# An antibody Fv against the strand face of an FHA domain

The surface this binder covers is made of several strands and their adjoining loops, with aliphatic side chains and prolines lying among glycines and polar residues. It belongs to an FHA domain protein from Actinomycetaceae, of which the sequence below may be a single domain.

Target: MPVVRLVFDDGVSRDLSGTLVVGRNPSVDPAHRGAELMPIADRQKSVSKTHAALTATPQGLLVEDLRSTNGTVVISADGNPVPVAPGFPIWATDGASVLFGGRRVKVVIR

Starting antibody Fv: VH: QVQLVQSGAEVKKPGSSVKVSCKASGGSFNIFGISWVRQAPGQGLEWMGGIVSILDTTNYAQKFQGRVTITADESTSTAYMELSSLRSEDTAVYYCARLNLFKVYFDFWGQGTLVTVSS VL: DIQMTQSPSSLSASVGDRVTITCRASQSIIYGFNWYQQKPGKAPKLLIYAASNLQSGVPSRFSGSGSGTDFTLTISSLQPEDFATYYCQQLHLKVVTFGQGTKVEIK

Backbone model:
């Protein structure tokens, strides 16, 4: 089972085995009731209250935009940016970055 | 409302350098990138490079690698493009453009800066 | 790097005509294909993003289509203010490429 590690832009690193809901002050999302809620600092005032869901799977990190104001984008390791449309999750593979507003996480899959 | 205001026109001699500034106002500088695109007289658009502060990355077109330096000062919301070893074919209008990473396009452009390289 | 070739390089058409401009990429484009309009003496302006999405404030007579390597910009009923040069673009963070441009002249 591959390990999905998230490396945040503030240096915090964590392993993920389920779903993480990130935001400025996230609340339970009906589609992700068992998810861990992770508040993140939003000094740039660009992160929605409940912004995105990040799910670890055997295939990588599944990224879902939870109707954020500024959007969510996945940038592949080779630099190809793909916006995440609400309701249409996309994959982030090893070496990708996920942006949610002014915050960034790098995806490391081992 | 986002606006990009560039420094004024410059006349330079071959072999010298030019540094053009691009100040962003009316919106957040922090979550987007700035690219530089030039246009020689009667010619098309040519991307030179860009800086994406949120990713801590700077990328240059291969043609300009080694001659162009792009930097940003987030405290003043200003990006800079410096082109060295100028030649007559570097005579062009130089644009800055804001990269919207979330929509994947250039949404705002500066007014352009004419750089003329002549002896 | 992806090369972008536009056709035609220039065209003349009458007010009311349907105008079609094509752009061919040397490699398949996954995302980040856009169309820009540039009028003389002005900076470019975004028209179409993600191949087919109309930017806010752009008249509905403009439309984009295509995927992979072949893309088309259409002006359904050409207006006098549409006299401009049109550029396709592929946007990748490491490399941004523009087509050579298509100049549209009104007869």
């Amino acid at each position: 089972m591959p390990v999905v590690r998230l490396v945040f832009d503030d240096g915090v690193s964590r392993d993920l085995s389920g779903t993480l809901v990130v935001g400025r002050n996230p609340s339970v999302d009906p589609a992700h009731r068992g998810a861990e809620l992770m508040p993140i600092a939003d000094r740039q005032k660009s992160v929605s209250k409940t912004h995105a869901a990040l799910t670890a799977t055997p295939q990588g990190l599944l990224v879902e935009d939870l109707r954020s104001t500024n959007g969510t984008v996945v940038i592949s390791a080779d630099g190809n940016p793909v916006p995440v449309a609400p309701g249409f999750p996309i994959w982030a593979t090893d070496g990708a970055s996920v942006l949610f507003g002014g915050r960034r996480v790098k995806v490391v899959i081992r | 409302q986002v606006q990009l205001v560039q420094s004024g026109a410059e006349v330079k001699k071959p072999g010298s350098s030019v540094k053009v500034s691009c100040k962003a106002s009316g919106g957040s500088f922090n979550i987007f990138g700035i690219s530089w695109v030039r246009q020689a007289p009667g010619q098309g658009l040519e991307w030179m490079g860009g800086i994406v502060s949120i990713l801590d990355t700077t990328n240059y077109a291969q043609k300009f690698q080694g001659r162009v330096t792009i930097t940003a000062d987030e405290s003043t919301s200003t990006a800079y493009m410096e082109l060295s070893s100028l030649r007559s074919e570097d005579t062009a209008v130089y644009y800055c453009a804001r990269l919207n990473l979330f929509k994947v396009y250039f949404d705002f452009w500066g007014q352009g800066t004419l750089v003329t390289v002549s002896s | 790097d992806i090369q972008m070739t536009q056709s035609p390089s220039s065209l003349s058409a009458s007010v009311g005509d349907r105008v079609t401009i094509t752009c061919r990429a040397s490699q398949s484009i996954i995302y980040g294909f856009n169309w820009y309009q540039q009028k003389p003496g002005k900076a470019p302006k975004l028209l179409i993003y993600a191949a087919s999405n109309l930017q806010s404030g752009v008249p509905s007579r403009f439309s984009g289509s295509g995927s992979g390597t072949d893309f088309t910009l259409t002006i359904s009923s050409l207006q006098p203010e549409d006299f401009a040069t049109y550029y396709c673009q592929q946007l990748h963070l490491k490399v941004v490429t523009f087509g050579q441009g298509t100049k549209v002249e009104i007869k």

All structures and binding outcomes described here come from computation, and none has been measured. Residues are numbered sequentially along each chain, without a standard antibody scheme. Each mutant is built on, and compared with, the best design up to that point, called the parent sequence.

## CDR-H3 and the light-chain loops

The first mutant combines heavy-chain D56G+L101E with light-chain L93R. D56 has no lasting contact, L101 in CDR-H3 rests on target L99, and L93 in CDR-L3 lies against target I75, G79 and P81, with a backbone hydrogen bond to G79. The mutations leave a binder predicted to be much weaker, and are dropped. No reliable pose emerges, but placing two charges against nonpolar surface is a likely cost.

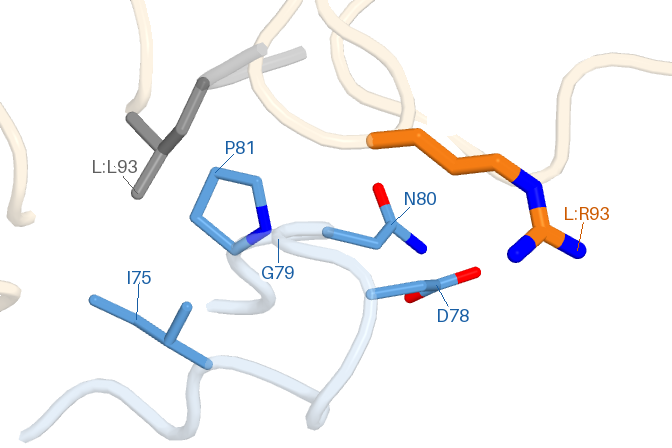
Light-chain L93R, laid onto the earlier design's pose near target I75, G79 and P81, with the old side chain gray, the new one orange and target residues blue. Each close-up shows one of several predicted models, with close polar atoms joined by dashes; the text goes by what most predictions agree on, which may be fewer bonds.

Heavy-chain L101I, at the same contact with target L99, is next paired with light-chain V95S, at a position off the interface. The modelled interface is plausibly more stable, and this mutant becomes the parent sequence. I101 reaches target I75 and P81 as well as L99, although heavy-chain N30 loses a hydrogen bond to target Q44. Wider nonpolar coverage may explain the gain, but V95S could contribute.

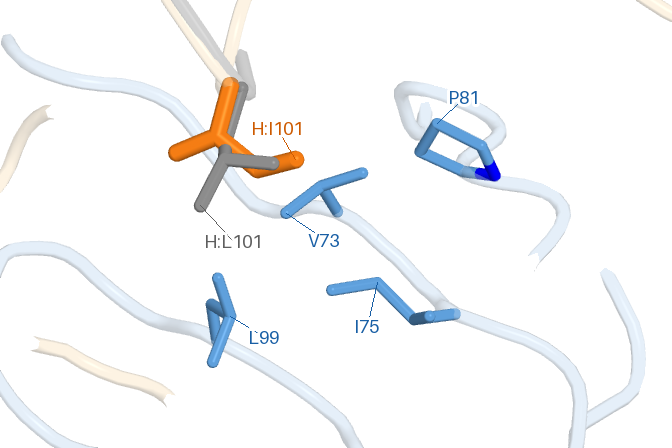
Heavy-chain L101I beside target V73, I75, P81 and L99.

Light-chain Y31F+H92Q alters a tyrosine resting on target P83 and a histidine that lies along target G79 and N80 and hydrogen-bonds to the D78 backbone. The predicted verdict is an impaired binder, so the parent sequence stands. F31 meets target V82 and P83, but Q92 only grazes N80, and light-chain L93 loses its backbone bond to G79. A looser hold on this edge may be responsible, though the two mutations cannot be separated.

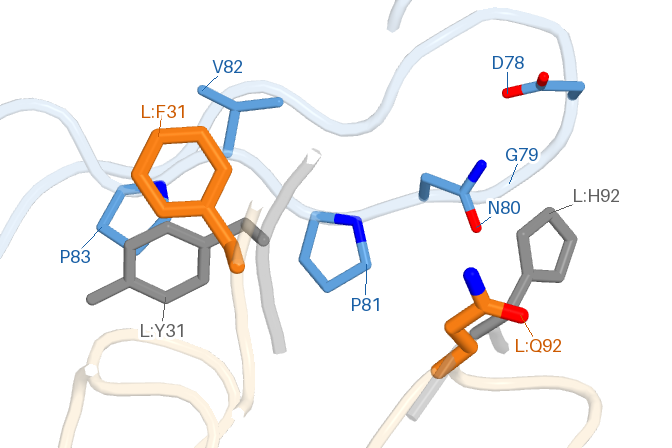
Light-chain Y31F+H92Q beside the target stretch from D78 to P83.

Heavy-chain V104I enlarges a side chain that sits on target P81 and P83, while light-chain I29S changes one with no regular contact. The pair leaves a weaker binder in the prediction and is not retained. I104 touches the same prolines and S29 stays clear of the target, so the contacts do not explain the loss.

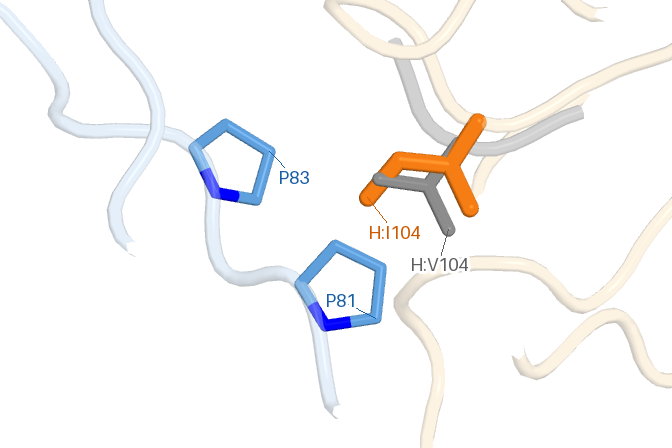
Heavy-chain V104I beside target P81 and P83.

## The central patch and its borders

Heavy-chain I54Y+I101L+V104G changes I54 in CDR-H2, which contacts target L99 and G102 and hydrogen-bonds to the R104 backbone region. It also replaces I101, on target I75, P81 and L99, and V104, on the prolines. The computed interface is plausibly far less stable, and the mutant is discarded. It has no dependable pose. Glycine removes the side chain covering the prolines and tyrosine may crowd its site, either of which could matter.

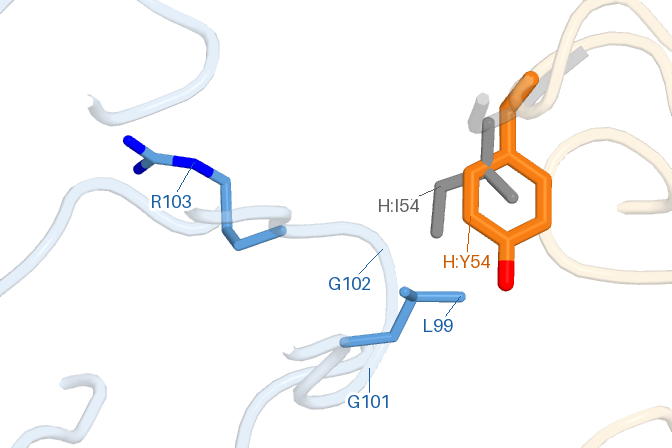
Heavy-chain I54Y beside target L99, G101, G102 and R103.

Light-chain I30L+L91V involves two marginal residues: I30 brushes target N80 and V82, and L91 brushes P81. The prediction is an equivalent binder, and the parent sequence is unchanged. L30 skims N80, while V91 skims N80 and P81. Conservative exchanges probably matter little where contact is so light.

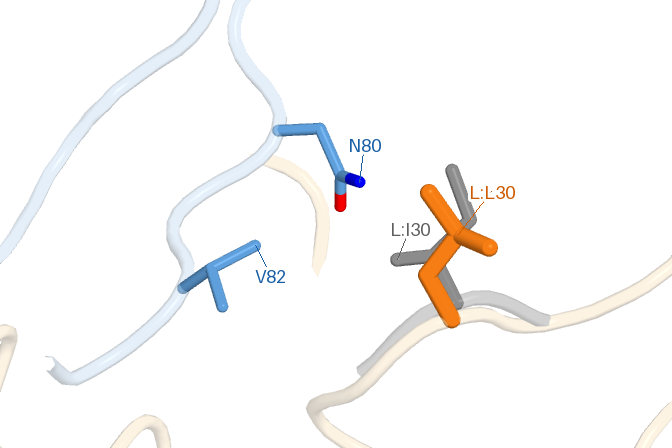
Light-chain I30L near target N80 and V82.

Heavy-chain I31G+D56K is combined with light-chain L93N. I31 in CDR-H1 contacts target Q44, S46 and G102, D56 is unengaged, and L93 covers target I75 and P81 while bonding to the G79 backbone. These mutations leave a far weaker predicted binder and are set aside. The model finds no convincing placement, perhaps because nonpolar contacts are withdrawn at both ends of the site.

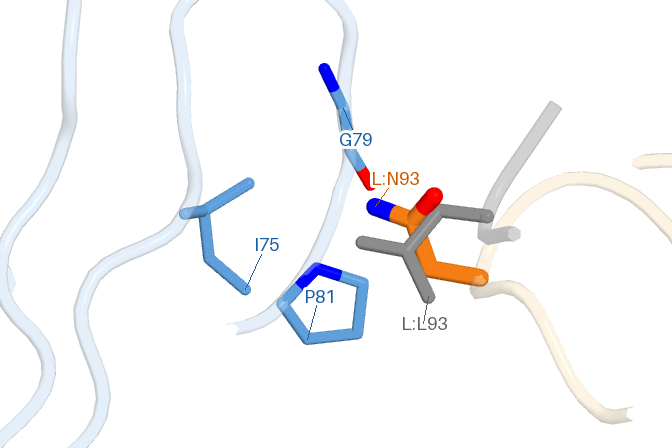
Light-chain L93N beside target I75, G79 and P81.

Heavy-chain K103R+V104L+Y105K rewrites three consecutive CDR-H3 residues, of which only V104, on target P81 and P83, has regular contacts. The predicted interface is plausibly more stable, and all three are carried forward. L104 keeps both prolines, R103 lightly meets the target loop from S68 to G71, and K105 remains unengaged. Heavy-chain F102 gains target T72, heavy-chain I101 gives up I75 and L99, and light-chain H92 moves its hydrogen bond from the D78 backbone to N80. This suggests a reseating of CDR-H3, for which no single mutation can take credit.

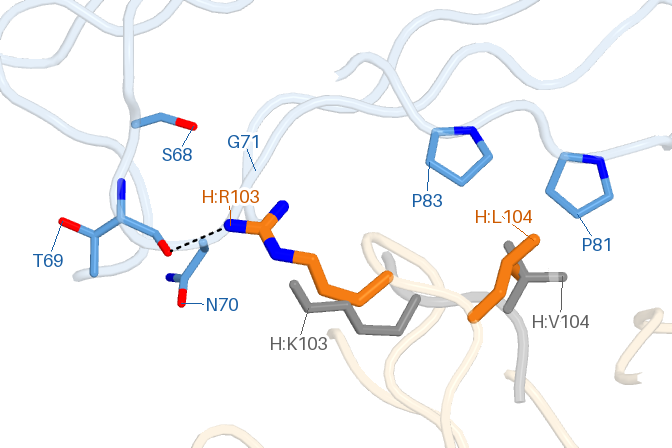
Heavy-chain K103R+V104L with target S68 to G71, P81 and P83.

Light-chain H92G+V96S removes the histidine now bonded to target N80 and replaces a valine that makes no consistent contact. The computed verdict is an improved binder, which becomes the parent sequence. Neither new residue engages the target, so direct contacts do not account for the gain. The histidine's bond appears dispensable here, and glycine may let CDR-L3 adopt a shape that neither histidine nor glutamine favors.

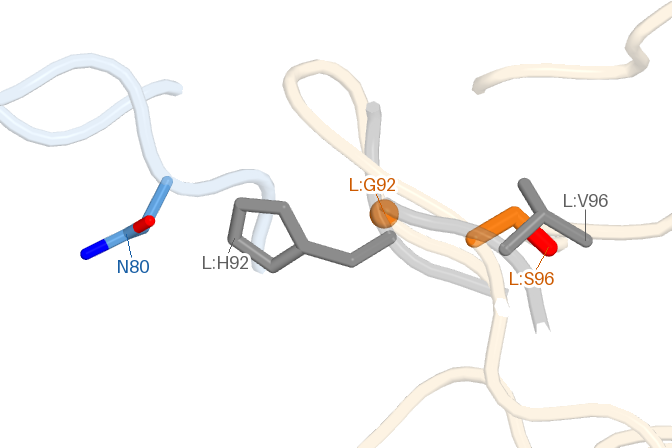
Light-chain H92G+V96S, shown with target N80.

## The heavy-chain contacts around target L99

Heavy-chain L55I+L104S is joined by light-chain K94R. L55 in CDR-H2 lies on target I75 and L99, L104 covers the prolines, and K94 hydrogen-bonds to the target D78 backbone. The combination leaves a binder expected to be much weaker, and it is not kept. No pose can be assigned with confidence. Serine, like glycine earlier, would offer the proline rings little nonpolar surface, although the other mutations may share the blame.

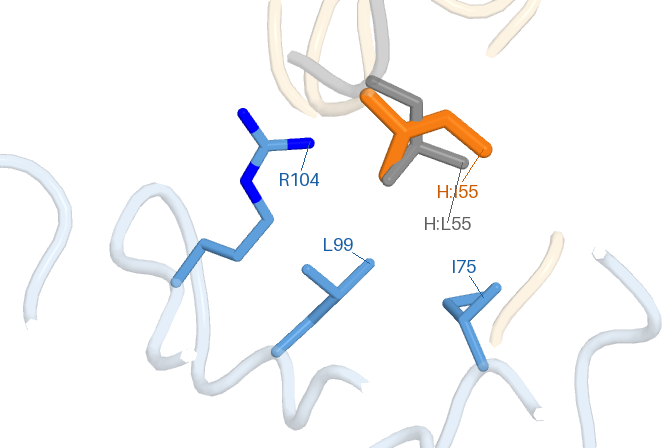
Heavy-chain L55I beside target I75, L99 and R104.

In heavy-chain N30T+F102W+R103Q, N30 grazes target Q44 and R103 skims target S68 to T72. F102 is the most extensively engaged of the three, lying against target N70 to V73, L99 and G101. The modelled interface is plausibly much less stable, so the parent sequence remains. T30 hydrogen-bonds to Q44, and W102 keeps the phenylalanine's partners while adding a bond to the G101 backbone. However, Q103 disengages and heavy-chain L55 loses target I75. The larger ring may displace its neighbors, at a cost the new bonds do not repay.

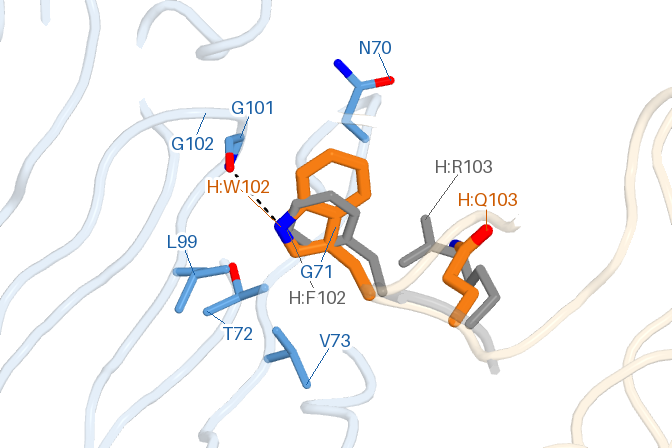
Heavy-chain F102W+R103Q with target N70 to V73, L99 and G101.

Heavy-chain R103H is tested with light-chain Y31R+L93I. R103 skims the same target loop, Y31 rests on target V82 and P83, and L93 now contacts just P81. The verdict from the model is an impaired binder, which is not adopted. H103 brushes N70 and P83, I93 keeps P81, and R31 retains V82 but loses P83. Giving up an aromatic ring against that proline is one possible cause.

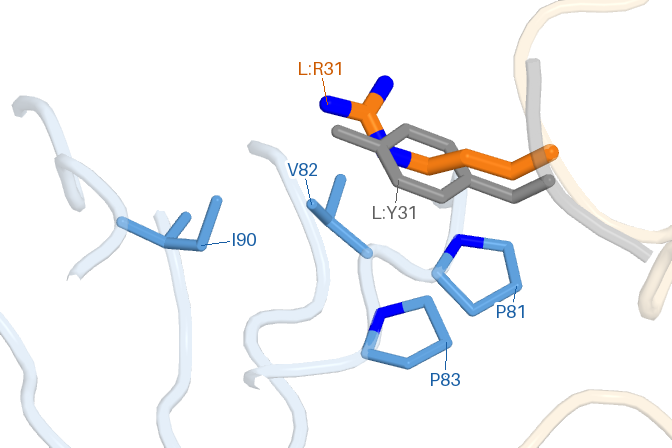
Light-chain Y31R beside target P81, V82, P83 and I90.

Heavy-chain L55E+F102S replaces both the leucine on target I75 and L99 and the phenylalanine spanning target N70 to V73, L99 and G101. The pair leaves a far weaker binder by prediction and is abandoned. No trustworthy pose is obtained. Serine presumably leaves the ring's site empty, while glutamate brings a charge to aliphatic side chains that cannot compensate it.

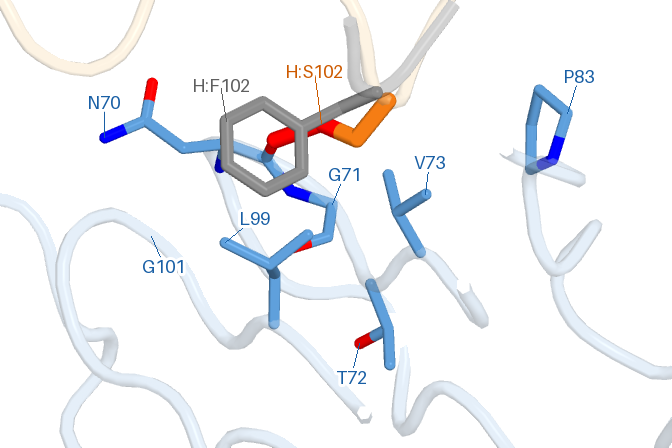
Heavy-chain F102S with target N70 to V73, L99 and G101.

Heavy-chain L55G+F102W changes the same two residues, which flank target L99. The computed interface is plausibly far less stable, and the parent sequence is retained. G55 loses contact with the target. W102 again holds the original partners and bonds to the G101 backbone, and heavy-chain R103 gains a bond to the S68 backbone. Both tryptophan mutants thus lose the contact between heavy-chain position 55 and target I75, so that loss and the larger ring remain competing explanations.

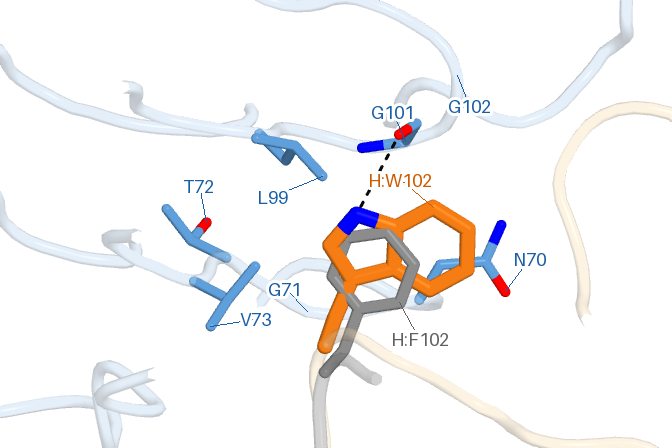
Heavy-chain F102W with target N70 to V73, L99, G101 and G102.

## CDR-H2 and the light-chain rim

Heavy-chain S53R and light-chain I30K replace residues that have no persistent contact in the current parent sequence. The predicted verdict is an improved binder, and both mutations are kept. Neither new side chain settles on the target, leaving the gain unexplained by contacts. An effect on loop conformation or overall charge is conceivable.

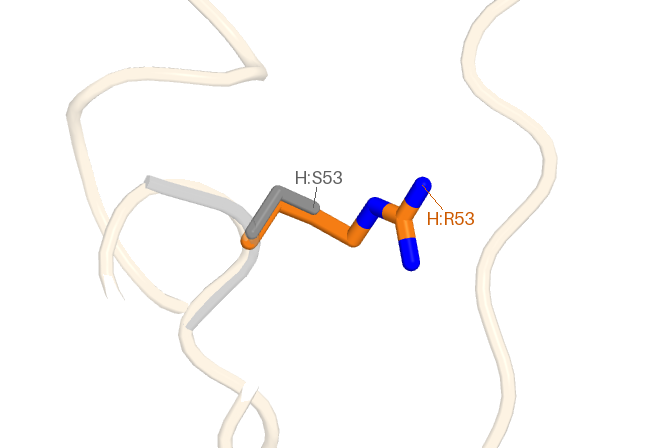
Heavy-chain S53R, with no target residue close enough to be drawn.

Heavy-chain N30L+L55Y alters the asparagine grazing target Q44 and the leucine on target I75 and L99. It leaves a binder predicted to be about equally good, and the parent sequence stays. L30 sits more fully against Q44, Y55 keeps I75 while exchanging L99 for S97, and light-chain L93 regains I75. A large side chain that still covers I75 seems tolerable at heavy-chain position 55, at least alongside N30L.

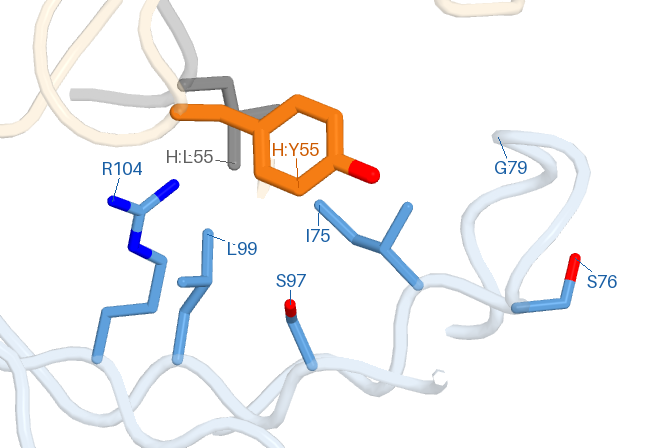
Heavy-chain L55Y beside target I75, S97 and L99.

Heavy-chain L55V shortens that same leucine, and light-chain L93R replaces the one on target P81. The predicted interface is plausibly much less stable, and neither mutation is kept. V55 touches L99 but no longer reaches I75. R93 leaves P81 to form a salt bridge with target D78 and to lie against N80 with a hydrogen bond, while light-chain K94 loses its bond to the D78 backbone. These polar gains apparently fail to offset the lost contacts.

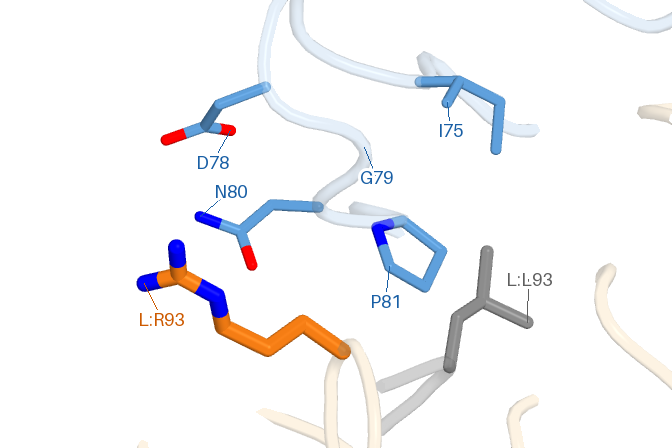
Light-chain L93R with target I75 and D78 to P81.

## What the target wants from a binder

The best design carries heavy-chain S53R+L101I+K103R+V104L+Y105K and light-chain I30K+H92G+V95S+V96S. It is predicted to bind far better than the starting Fv, with a confidently modelled interface.

Final sequence: VH: QVQLVQSGAEVKKPGSSVKVSCKASGGSFNIFGISWVRQAPGQGLEWMGGIVRILDTTNYAQKFQGRVTITADESTSTAYMELSSLRSEDTAVYYCARLNIFRLKFDFWGQGTLVTVSS VL: DIQMTQSPSSLSASVGDRVTITCRASQSIKYGFNWYQQKPGKAPKLLIYAASNLQSGVPSRFSGSGSGTDFTLTISSLQPEDFATYYCQQLGLKSSTFGQGTKVEIK

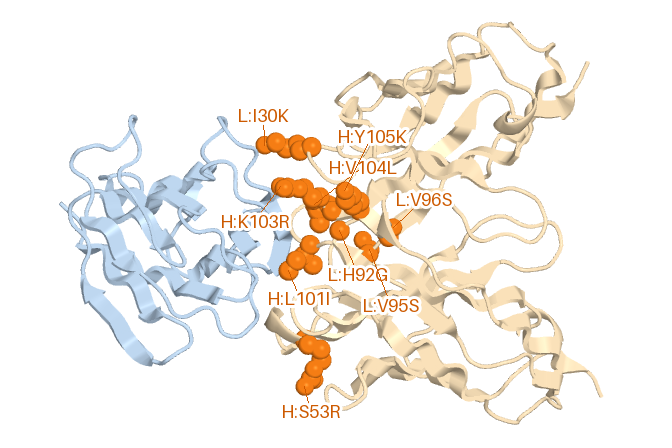
The whole final complex, with the target pale blue, the binder pale orange and side chains that differ from the start as orange spheres.

The predictions favor a largely nonpolar interface, although every mutant combines mutations and individual preferences are therefore inferred. At the center, heavy-chain 102 is best served by phenylalanine, against target N70 to V73, L99 and G101. Heavy-chain 55 needs enough nonpolar reach to cover target I75, which leucine provides and tyrosine can apparently match. Isoleucines at heavy-chain 31 and 54 cover target G102, with the former also meeting Q44.

The target's prolines favor leucine at heavy-chain 104, on P81 and P83, leucine at light-chain 93, on P81, and tyrosine at light-chain 31, on V82 and P83. Light-chain K94 supplies a hydrogen bond to the target D78 backbone. Away from these contacts, the favored design has basic residues at heavy-chain 53, 103 and 105 and light-chain 30, and small ones at light-chain 92, 95 and 96.

The predictions argue against glycine, serine or charged residues at the main nonpolar positions, and against tryptophan at heavy-chain 102 in the combinations tried. They also disfavor trading coverage of target I75 or the prolines for an extra hydrogen bond or salt bridge.